# Fitting a minibinder to a molybdopterin synthase sulfur carrier

How do you grip a patch of greasy side chains that has charges along one edge and a flexible, glycine-tipped tail at the other? That was the problem posed by this site on the sulfur carrier subunit of molybdopterin synthase from Alteromonas sp. KUL49.

Target sequence: MLVIKTFAQVREVSGEGELEFSLDAHKTIADVLLSLKAKNDKWALALDGTVICAKNQQLCTPDTPIAAGDEVAFFPPVTGG

Starting binder, 71 residues: GEGEGESSSRLSRRRIARNIAALAKNPDLREVAEKLLRGEITKEELEKVGRKNQDAYIRIMYILDELEKQQ

The predicted pose of the binder on its target:
Amino acid sequence: MLVIKTFAQVREVSGEGELEFSLDAHKTIADVLLSLKAKNDKWALALDGTVICAKNQQLCTPDTPIAAGDEVAFFPPVTGG
Amino acid sequence: GEGEGESSSRLSRRRIARNIAALAKNPDLREVAEKLLRGEITKEELEKVGRKNQDAYIRIMYILDELEKQQ
């Protein structure tokens, strides 16, 4: 099992701030993103475009590998700049 | 030291303080860290931080989430 956390607009749009997620055949955070986007229209909208990812509270990229017991978090991109 | 309320609440406060102290090691984030301690950080300030430092951005978001759980 993974724990998925969402923050700010990702949490507001998806409607879920924290959920357990079956690891199954998922190997990277990108795999998790694809599954979440396919879950329903809210998740597809929440994760549309670029999101900021973290694993175990450390900033990372979607190609980061995952394992059982990991926490994966998604944040909205920072605008401007 | 001394706490009020539950042991779980005291552990959360220690974790929050440790995370804020780690954030404050960067002089550019000291004012933000002080505002986090007082619960006074604004969305605009958070975005300004995030434009310069994504690592700080997610750390602050985690701190804010922990603070909300205490209240």

The binder laid helix 4 across the target's F7, I52, L59 and F75, while helix 3 met the tail around target V78 and T79. A script chose the changes, making each variant from the running best. All structures and binding outcomes here are computational estimates, and none has been measured.

## G50→M, Q54→D and K69→E

Binder G50 grazed target V78, Q54 rested on target I52 and L59, and K69 sat near the like-charged target K5. After these changes, the binder was predicted to bind more loosely. M50 and D54 made much the same contacts as their predecessors, and E69 only brushed target K5, forming no salt bridge. The contacts did not explain the loss.

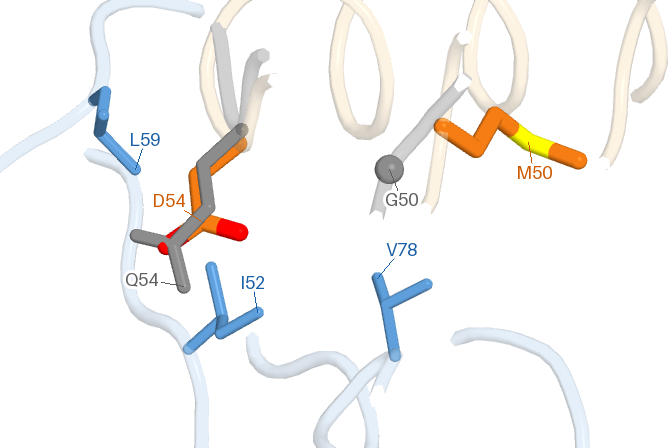
Q54→D and G50→M near target I52, L59 and V78, with old side chains gray, new ones orange and target residues blue. Throughout, dashed lines are the polar contacts of just the one model drawn; a bond that most other predictions lack is treated as absent in the text.

## R51→N, D55→W and M61→F

Binder R51 lay against target V78 and G80 and hydrogen-bonded to the T79 backbone. D55 skimmed target L59, and M61 covered target F7, F75 and P76. This set underperformed the running best in the prediction. F61 added target A8 and W55 gained nothing, while N51 lost the hydrogen bond. Asparagine may have been too short to hold the tail.

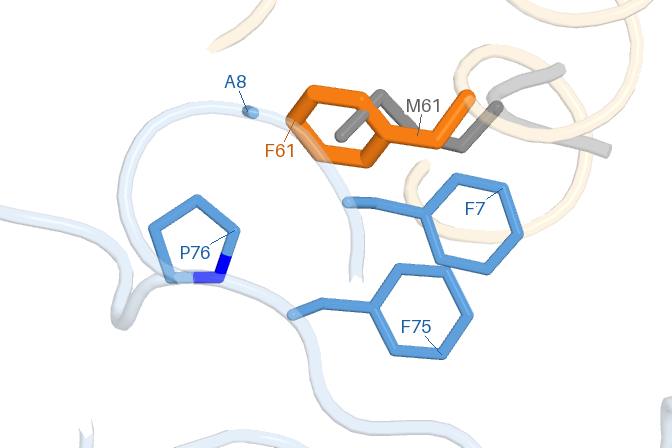
M61→F beside target F7, A8, F75 and P76.

## E47→R, M61→Q and D65→P

Binder E47 lightly touched target V78 and T79, and M61 sat on the target's phenylalanines and P76. D65 met target F7 and formed salt bridges with K5 and R11. The modelled interaction lost strength. R47 only grazed the tail, Q61 let go of target P76, and P65 gave up the salt bridges. Proline, lacking a backbone NH, may also have strained the helix.

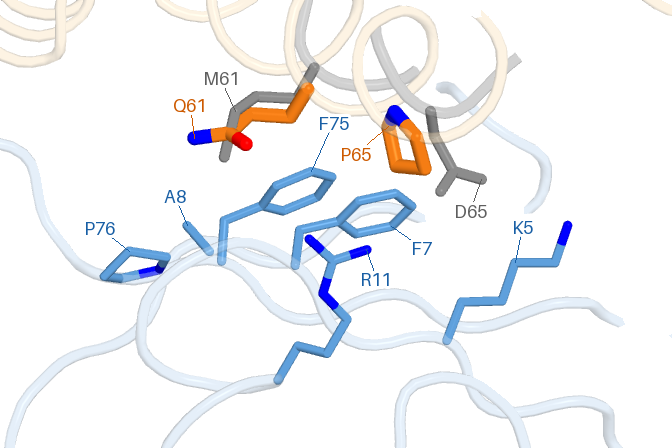
M61→Q and D65→P among target K5, F7, A8, R11, F75 and P76.

## Q54→M and Y57→V

Binder Q54 leaned on target I52 and L59, while Y57 nestled against target I52 and V78 and hydrogen-bonded to the P76 backbone. With both replaced, binding was expected to be looser. M54 reached further, to target F75 and V78, but V57 kept only a glancing contact with V78. The extra packing apparently could not make up for the tyrosine's ring and hydroxyl.

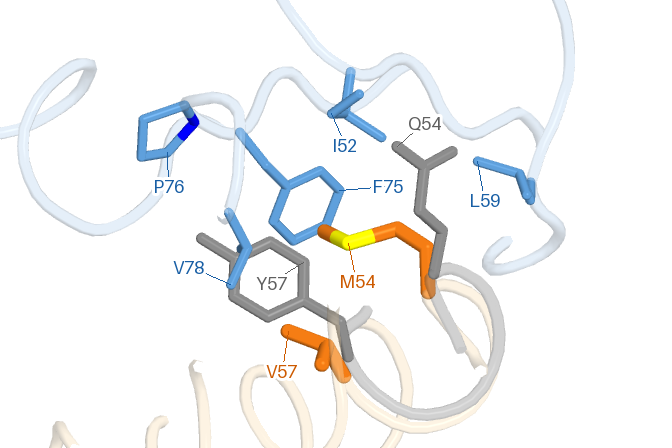
Q54→M and Y57→V with target I52, L59, F75, P76 and V78.

## E47→Q and Q54→E

Binder E47 hovered at the edge of target V78 and T79, and Q54 lay on target I52 and L59. The pair was predicted to outperform the running best, and was carried forward.

E54 kept the same neighbors. Q47 settled against target V78 and hydrogen-bonded to both the backbone and side chain of T79. An amide can donate hydrogen bonds as well as accept them, which plausibly suited the tail, although neither change was tested alone.

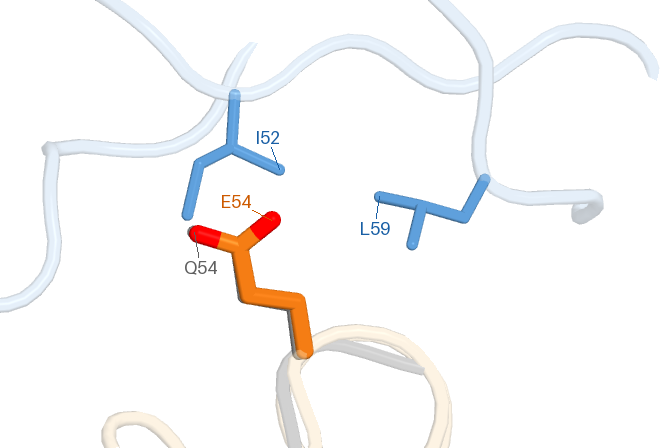
Q54→E next to target I52 and L59.

## R51→H, Y57→W and Y62→D

Binder R51 and Y57 held the target's tail through packing and backbone hydrogen bonds. Y62 contacted target F7, Q57 and F75 and hydrogen-bonded to E71. The computed interaction weakened greatly, and no reliable pose emerged. Disturbing both tail anchors while putting a charge against aromatic rings may have been too much at once.

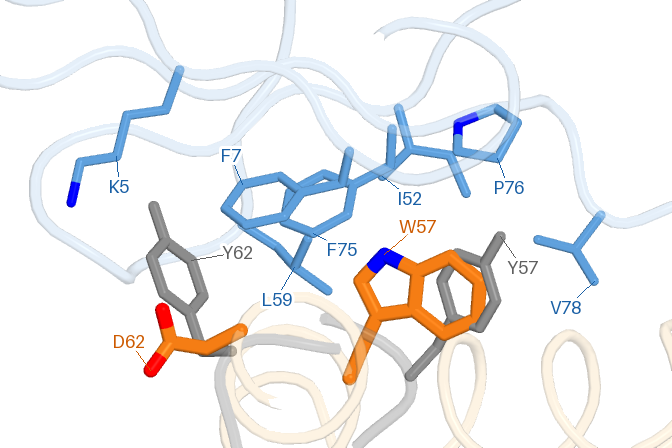
Y57→W and Y62→D with target K5, F7, I52, L59, F75, P76 and V78.

## Y62→R and D65→S

Binder Y62 covered target F7 and F75, and D65 paired with target K5 and R11. After these changes, the binder was predicted to bind far more loosely and could not be placed with confidence. Removing an acid and adding a base near those positive target residues was one possible cause, and lost aromatic packing another.

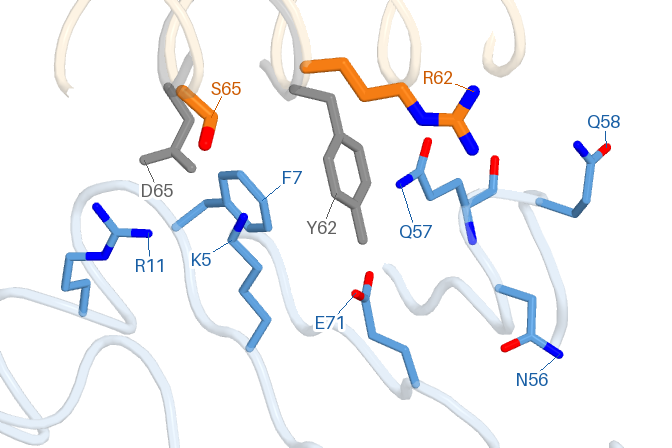
Y62→R and D65→S, laid onto the earlier design's pose, near target K5, F7, R11, Q57 and E71.

## A22→E, I58→V and Y62→I

Binder A22 had no lasting target contact. I58 touched target Q58, L59 and F75, and Y62 spanned target F7, Q57, F75 and E71. This set beat the running best in the prediction and replaced it.

E22 made no steady contact, V58 kept only target F75, and I62 retained the packing without the hydrogen bond. Binder D65 lost its bridge to target K5. But helix 1 joined the interface, with binder R15 packing against target Q57, close to K5, and N19 hydrogen-bonding to Q57. The smaller side chains may have let that helix approach.

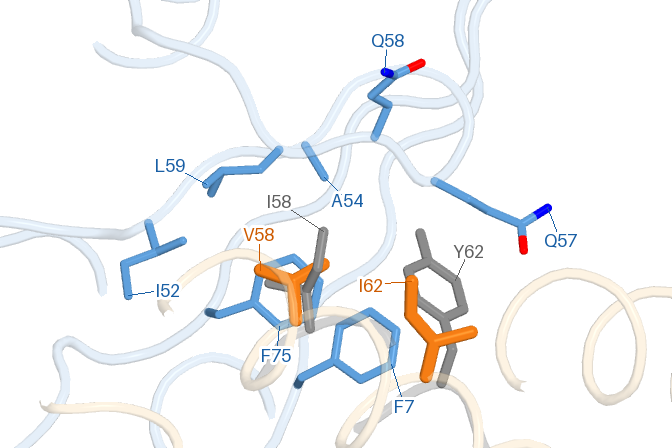
Y62→I and I58→V among target F7, I52, A54, Q57, Q58, L59 and F75.

## R15→K and K69→E

Binder R15 lay on target Q57, and both it and K69 were near the positive target K5. The variant's predicted interaction lost strength. Neither new residue held a steady contact, and binder N19 and R59 lost their hydrogen bonds to target Q57. Lysine kept the charge, so arginine's flat guanidinium group may have mattered, though K69→E could also have contributed.

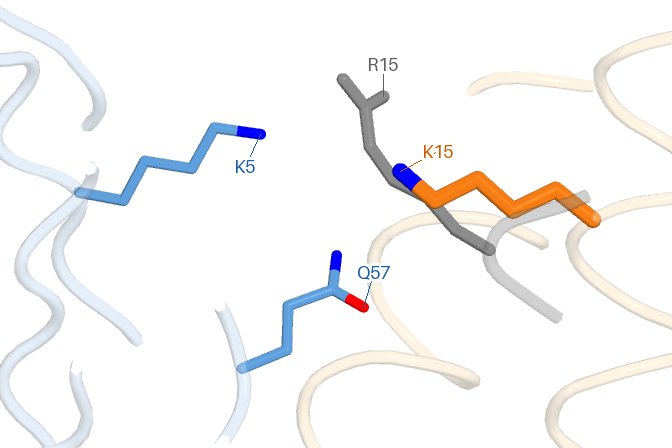
R15→K near target K5 and Q57.

## I20→L, K43→D and R59→H

Binder I20 and K43 had no regular target partners, while R59 hydrogen-bonded to the backbone of target Q57. After these changes, the binder was expected to bind tighter, and it became the running best.

L20 and D43 stayed off the target, and H59 only brushed target Q57 and Q58. Binder R18 now packed against target Q57, and V58 reached target L59. Shortening residue 59 perhaps made room for R18, but the three effects could not be separated.

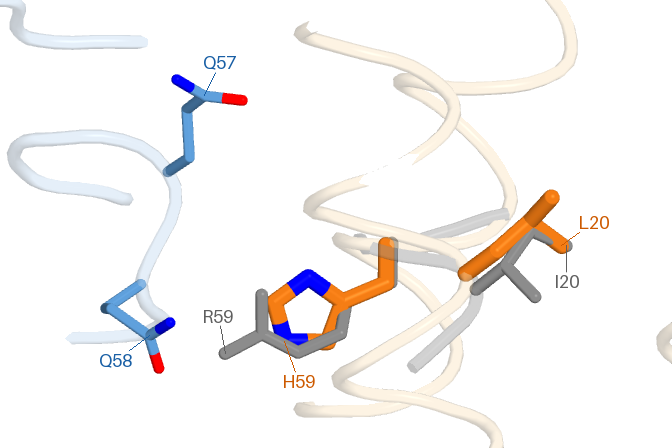
R59→H and I20→L, with target Q57 and Q58.

## S12→A, R14→E and R15→S

Binder S12 and R14 made no steady target contact. In the running best, R15 packed on target Q57 and formed a salt bridge with E71, despite the nearby K5. The set was computed to underperform. S15 hydrogen-bonded to target Q57, but the salt bridge vanished, as did binder R18's packing. Serine probably offered too little reach and no charge.

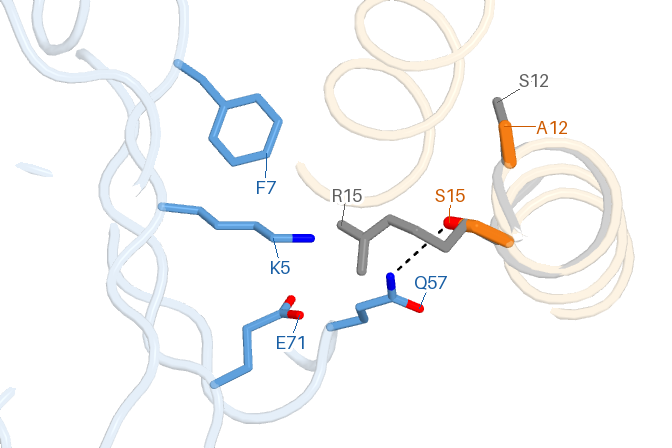
R15→S and S12→A, with target K5, F7, Q57 and E71.

## E4→P, G5→R and L37→E

Binder E4 and G5, in the opening loop, and L37, in helix 2, had no persistent contact with the target. The modelled interaction kept about the same strength, and the changes were not retained. The replacements also stayed clear of the target, which likely explained their lack of effect.

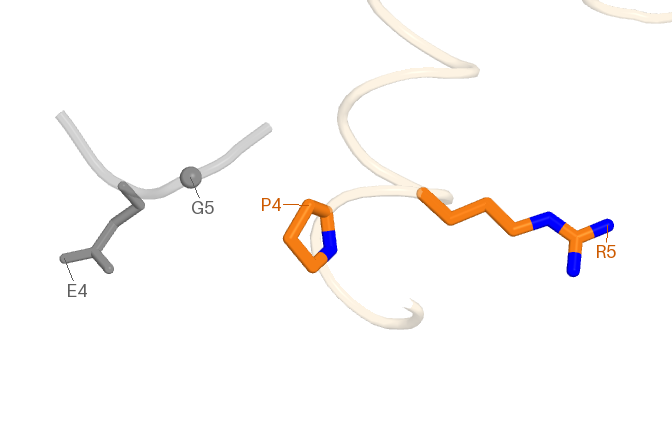
E4→P and G5→R, with the old binder laid onto the new pose and no target residue close enough to draw.

## G5→R and K48→A

Neither binder G5 nor K48, in helix 3, engaged the target steadily. With these changes, the binder was predicted to bind about as before, so the running best stood. Neither new side chain found a partner, suggesting that charge at these positions mattered little.

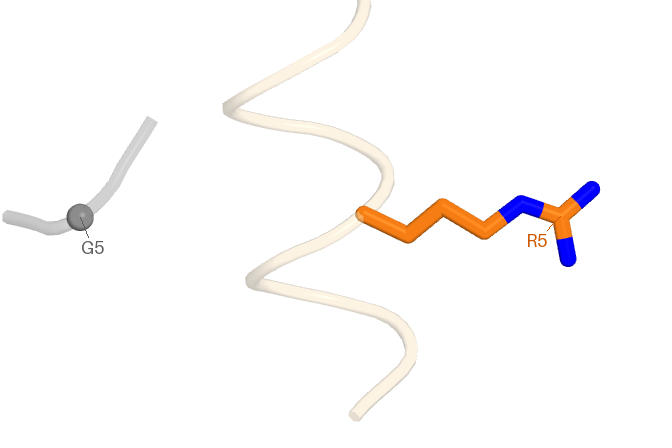
G5→R, with the old binder laid onto the new pose and no target residue near enough to show.

## R15→E, R18→I and E22→D

Binder R15 bridged to target E71, R18 packed on target Q57 and hydrogen-bonded to the N56 backbone, and E22 grazed target Q58. This set fell far below the running best in the prediction. All three positions lost steady contact, and binder V58 slipped off target L59. E15 may have been repelled by target E71, and isoleucine had no side-chain donor to replace R18's.

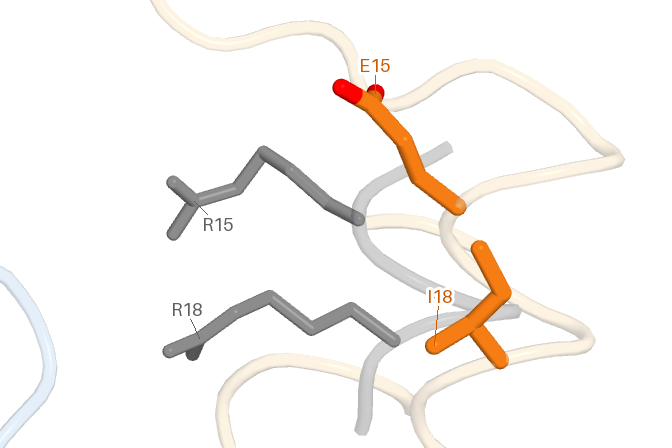
R15→E and R18→I, with the old binder laid onto the new pose and no target residue within drawing range.

## R15→Q, R18→D and V58→L

Binder R15 and R18 both lay against target Q57, while V58 sat on target L59 and F75. The predicted interaction lost a great deal of strength, leaving no trustworthy pose. Losing both arginines could have released helix 1, and the larger leucine might have crowded the central patch.

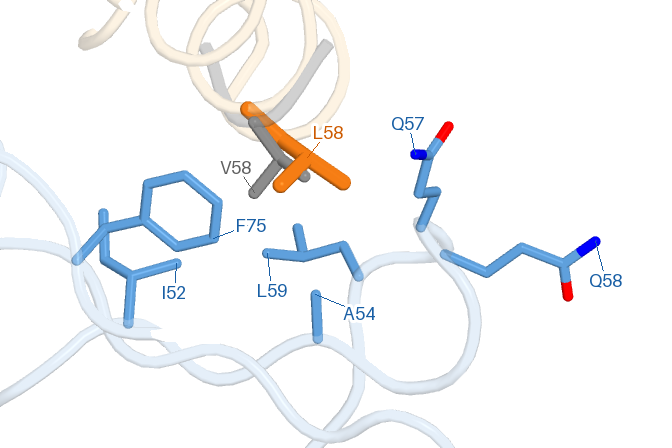
V58→L among target I52, A54, Q57, Q58, L59 and F75.

## R18→Y, I62→M and D65→S

Binder R18 reached the target's N56 backbone, I62 touched target F7, Q57 and F75, and D65 paired with target R11. After these changes, binding was expected to be much looser. M62 kept the same partners, and Y18 traded the backbone bond for one to target Q58. S65 still touched target F7 but had no salt bridge, a plausible part of the loss.

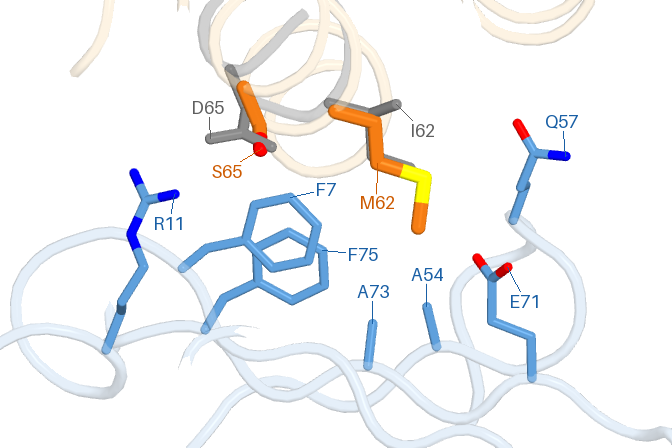
I62→M and D65→S near target F7, R11, A54, Q57, E71 and F75.

## R51→M and Y57→H

Binder R51 ran along target V78, G80 and G81, and Y57 rested on target I52 and V78. They hydrogen-bonded to the target backbone at T79 and P76, respectively. The pair was computed to underperform by a wide margin. M51 kept target V78 and G80, and H57 kept only V78. Both hydrogen bonds disappeared, suggesting that packing alone held the tail poorly.

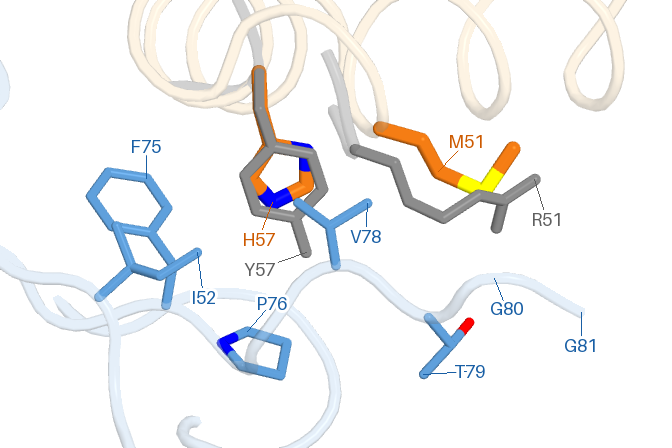
R51→M and Y57→H along target I52, F75, P76, V78, T79, G80 and G81.

## R15→Y, E54→R and V58→T

Binder R15 paired with target E71, E54 lay on target I52 and L59, and V58 met target L59 and F75. The modelled interaction became much weaker. Y15 exchanged the salt bridge for a hydrogen bond, R54 kept the same neighbors, and T58 lost target L59. Binder R18 also stopped packing on target Q57. The lost charge pair and a hydroxyl in the greasy patch may both have hurt.

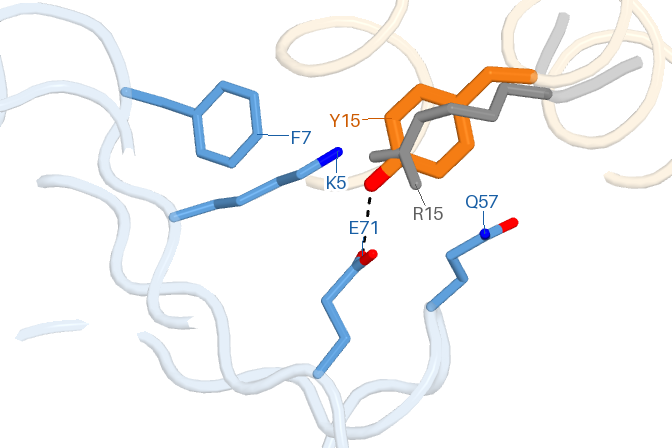
R15→Y beside target K5, F7, Q57 and E71.

## R18→L, H59→T and I62→V

Binder R18, H59 and I62 all touched target Q57, H59 only lightly, and I62 also covered target F7 and F75. After these changes, the binder was predicted to bind far more loosely. None of the replacements held target Q57, binder N19 lost its hydrogen bond there, and R15 lost its salt bridge. Binder Y57 gained contacts with target P77, apparently too little to offset the release of helix 1.

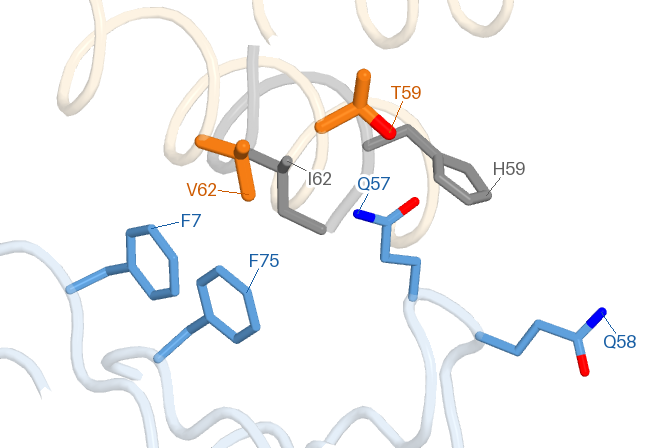
I62→V and H59→T near target F7, Q57, Q58 and F75.

## What this target wants from a binder

The best design carried I20→L, A22→E, K43→D, E47→Q, Q54→E, I58→V, R59→H and Y62→I. It had a confidently modelled interface and was predicted to bind far better than the start.

Final binder: GEGEGESSSRLSRRRIARNLAELAKNPDLREVAEKLLRGEITDEELQKVGRKNEDAYVHIMIILDELEKQQ

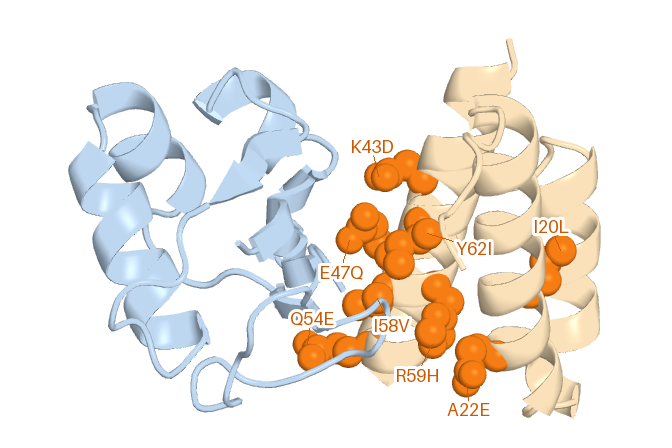
The final complex, with the target pale blue, the binder pale orange and side chains that differ from the start as orange spheres.

Because changes came in groups, the preferences at single positions remain inferences. At the center, the predictions favored moderately sized hydrophobic side chains, with binder V58, M61 and I62 over the target's F7, L59, F75 and P76. Binder E54 and D55 lined the edge by target L59, and the acidic D65 paired with target R11.

Along the target's tail, they favored side chains that reach and hydrogen-bond to backbone: binder Q47 and R51 at target T79, and binder Y57 at target P76. On helix 1, they favored R15 against target E71, R18 at the target N56 backbone, and N19 at target Q57.

The predictions argued against charged or polar groups at binder positions 58, 61 and 62, against removing D65, and against replacing R15, R18, R51 or Y57, even with similar residues. Reversing binder K69's charge to suit target K5 brought no predicted benefit in either variant that included it.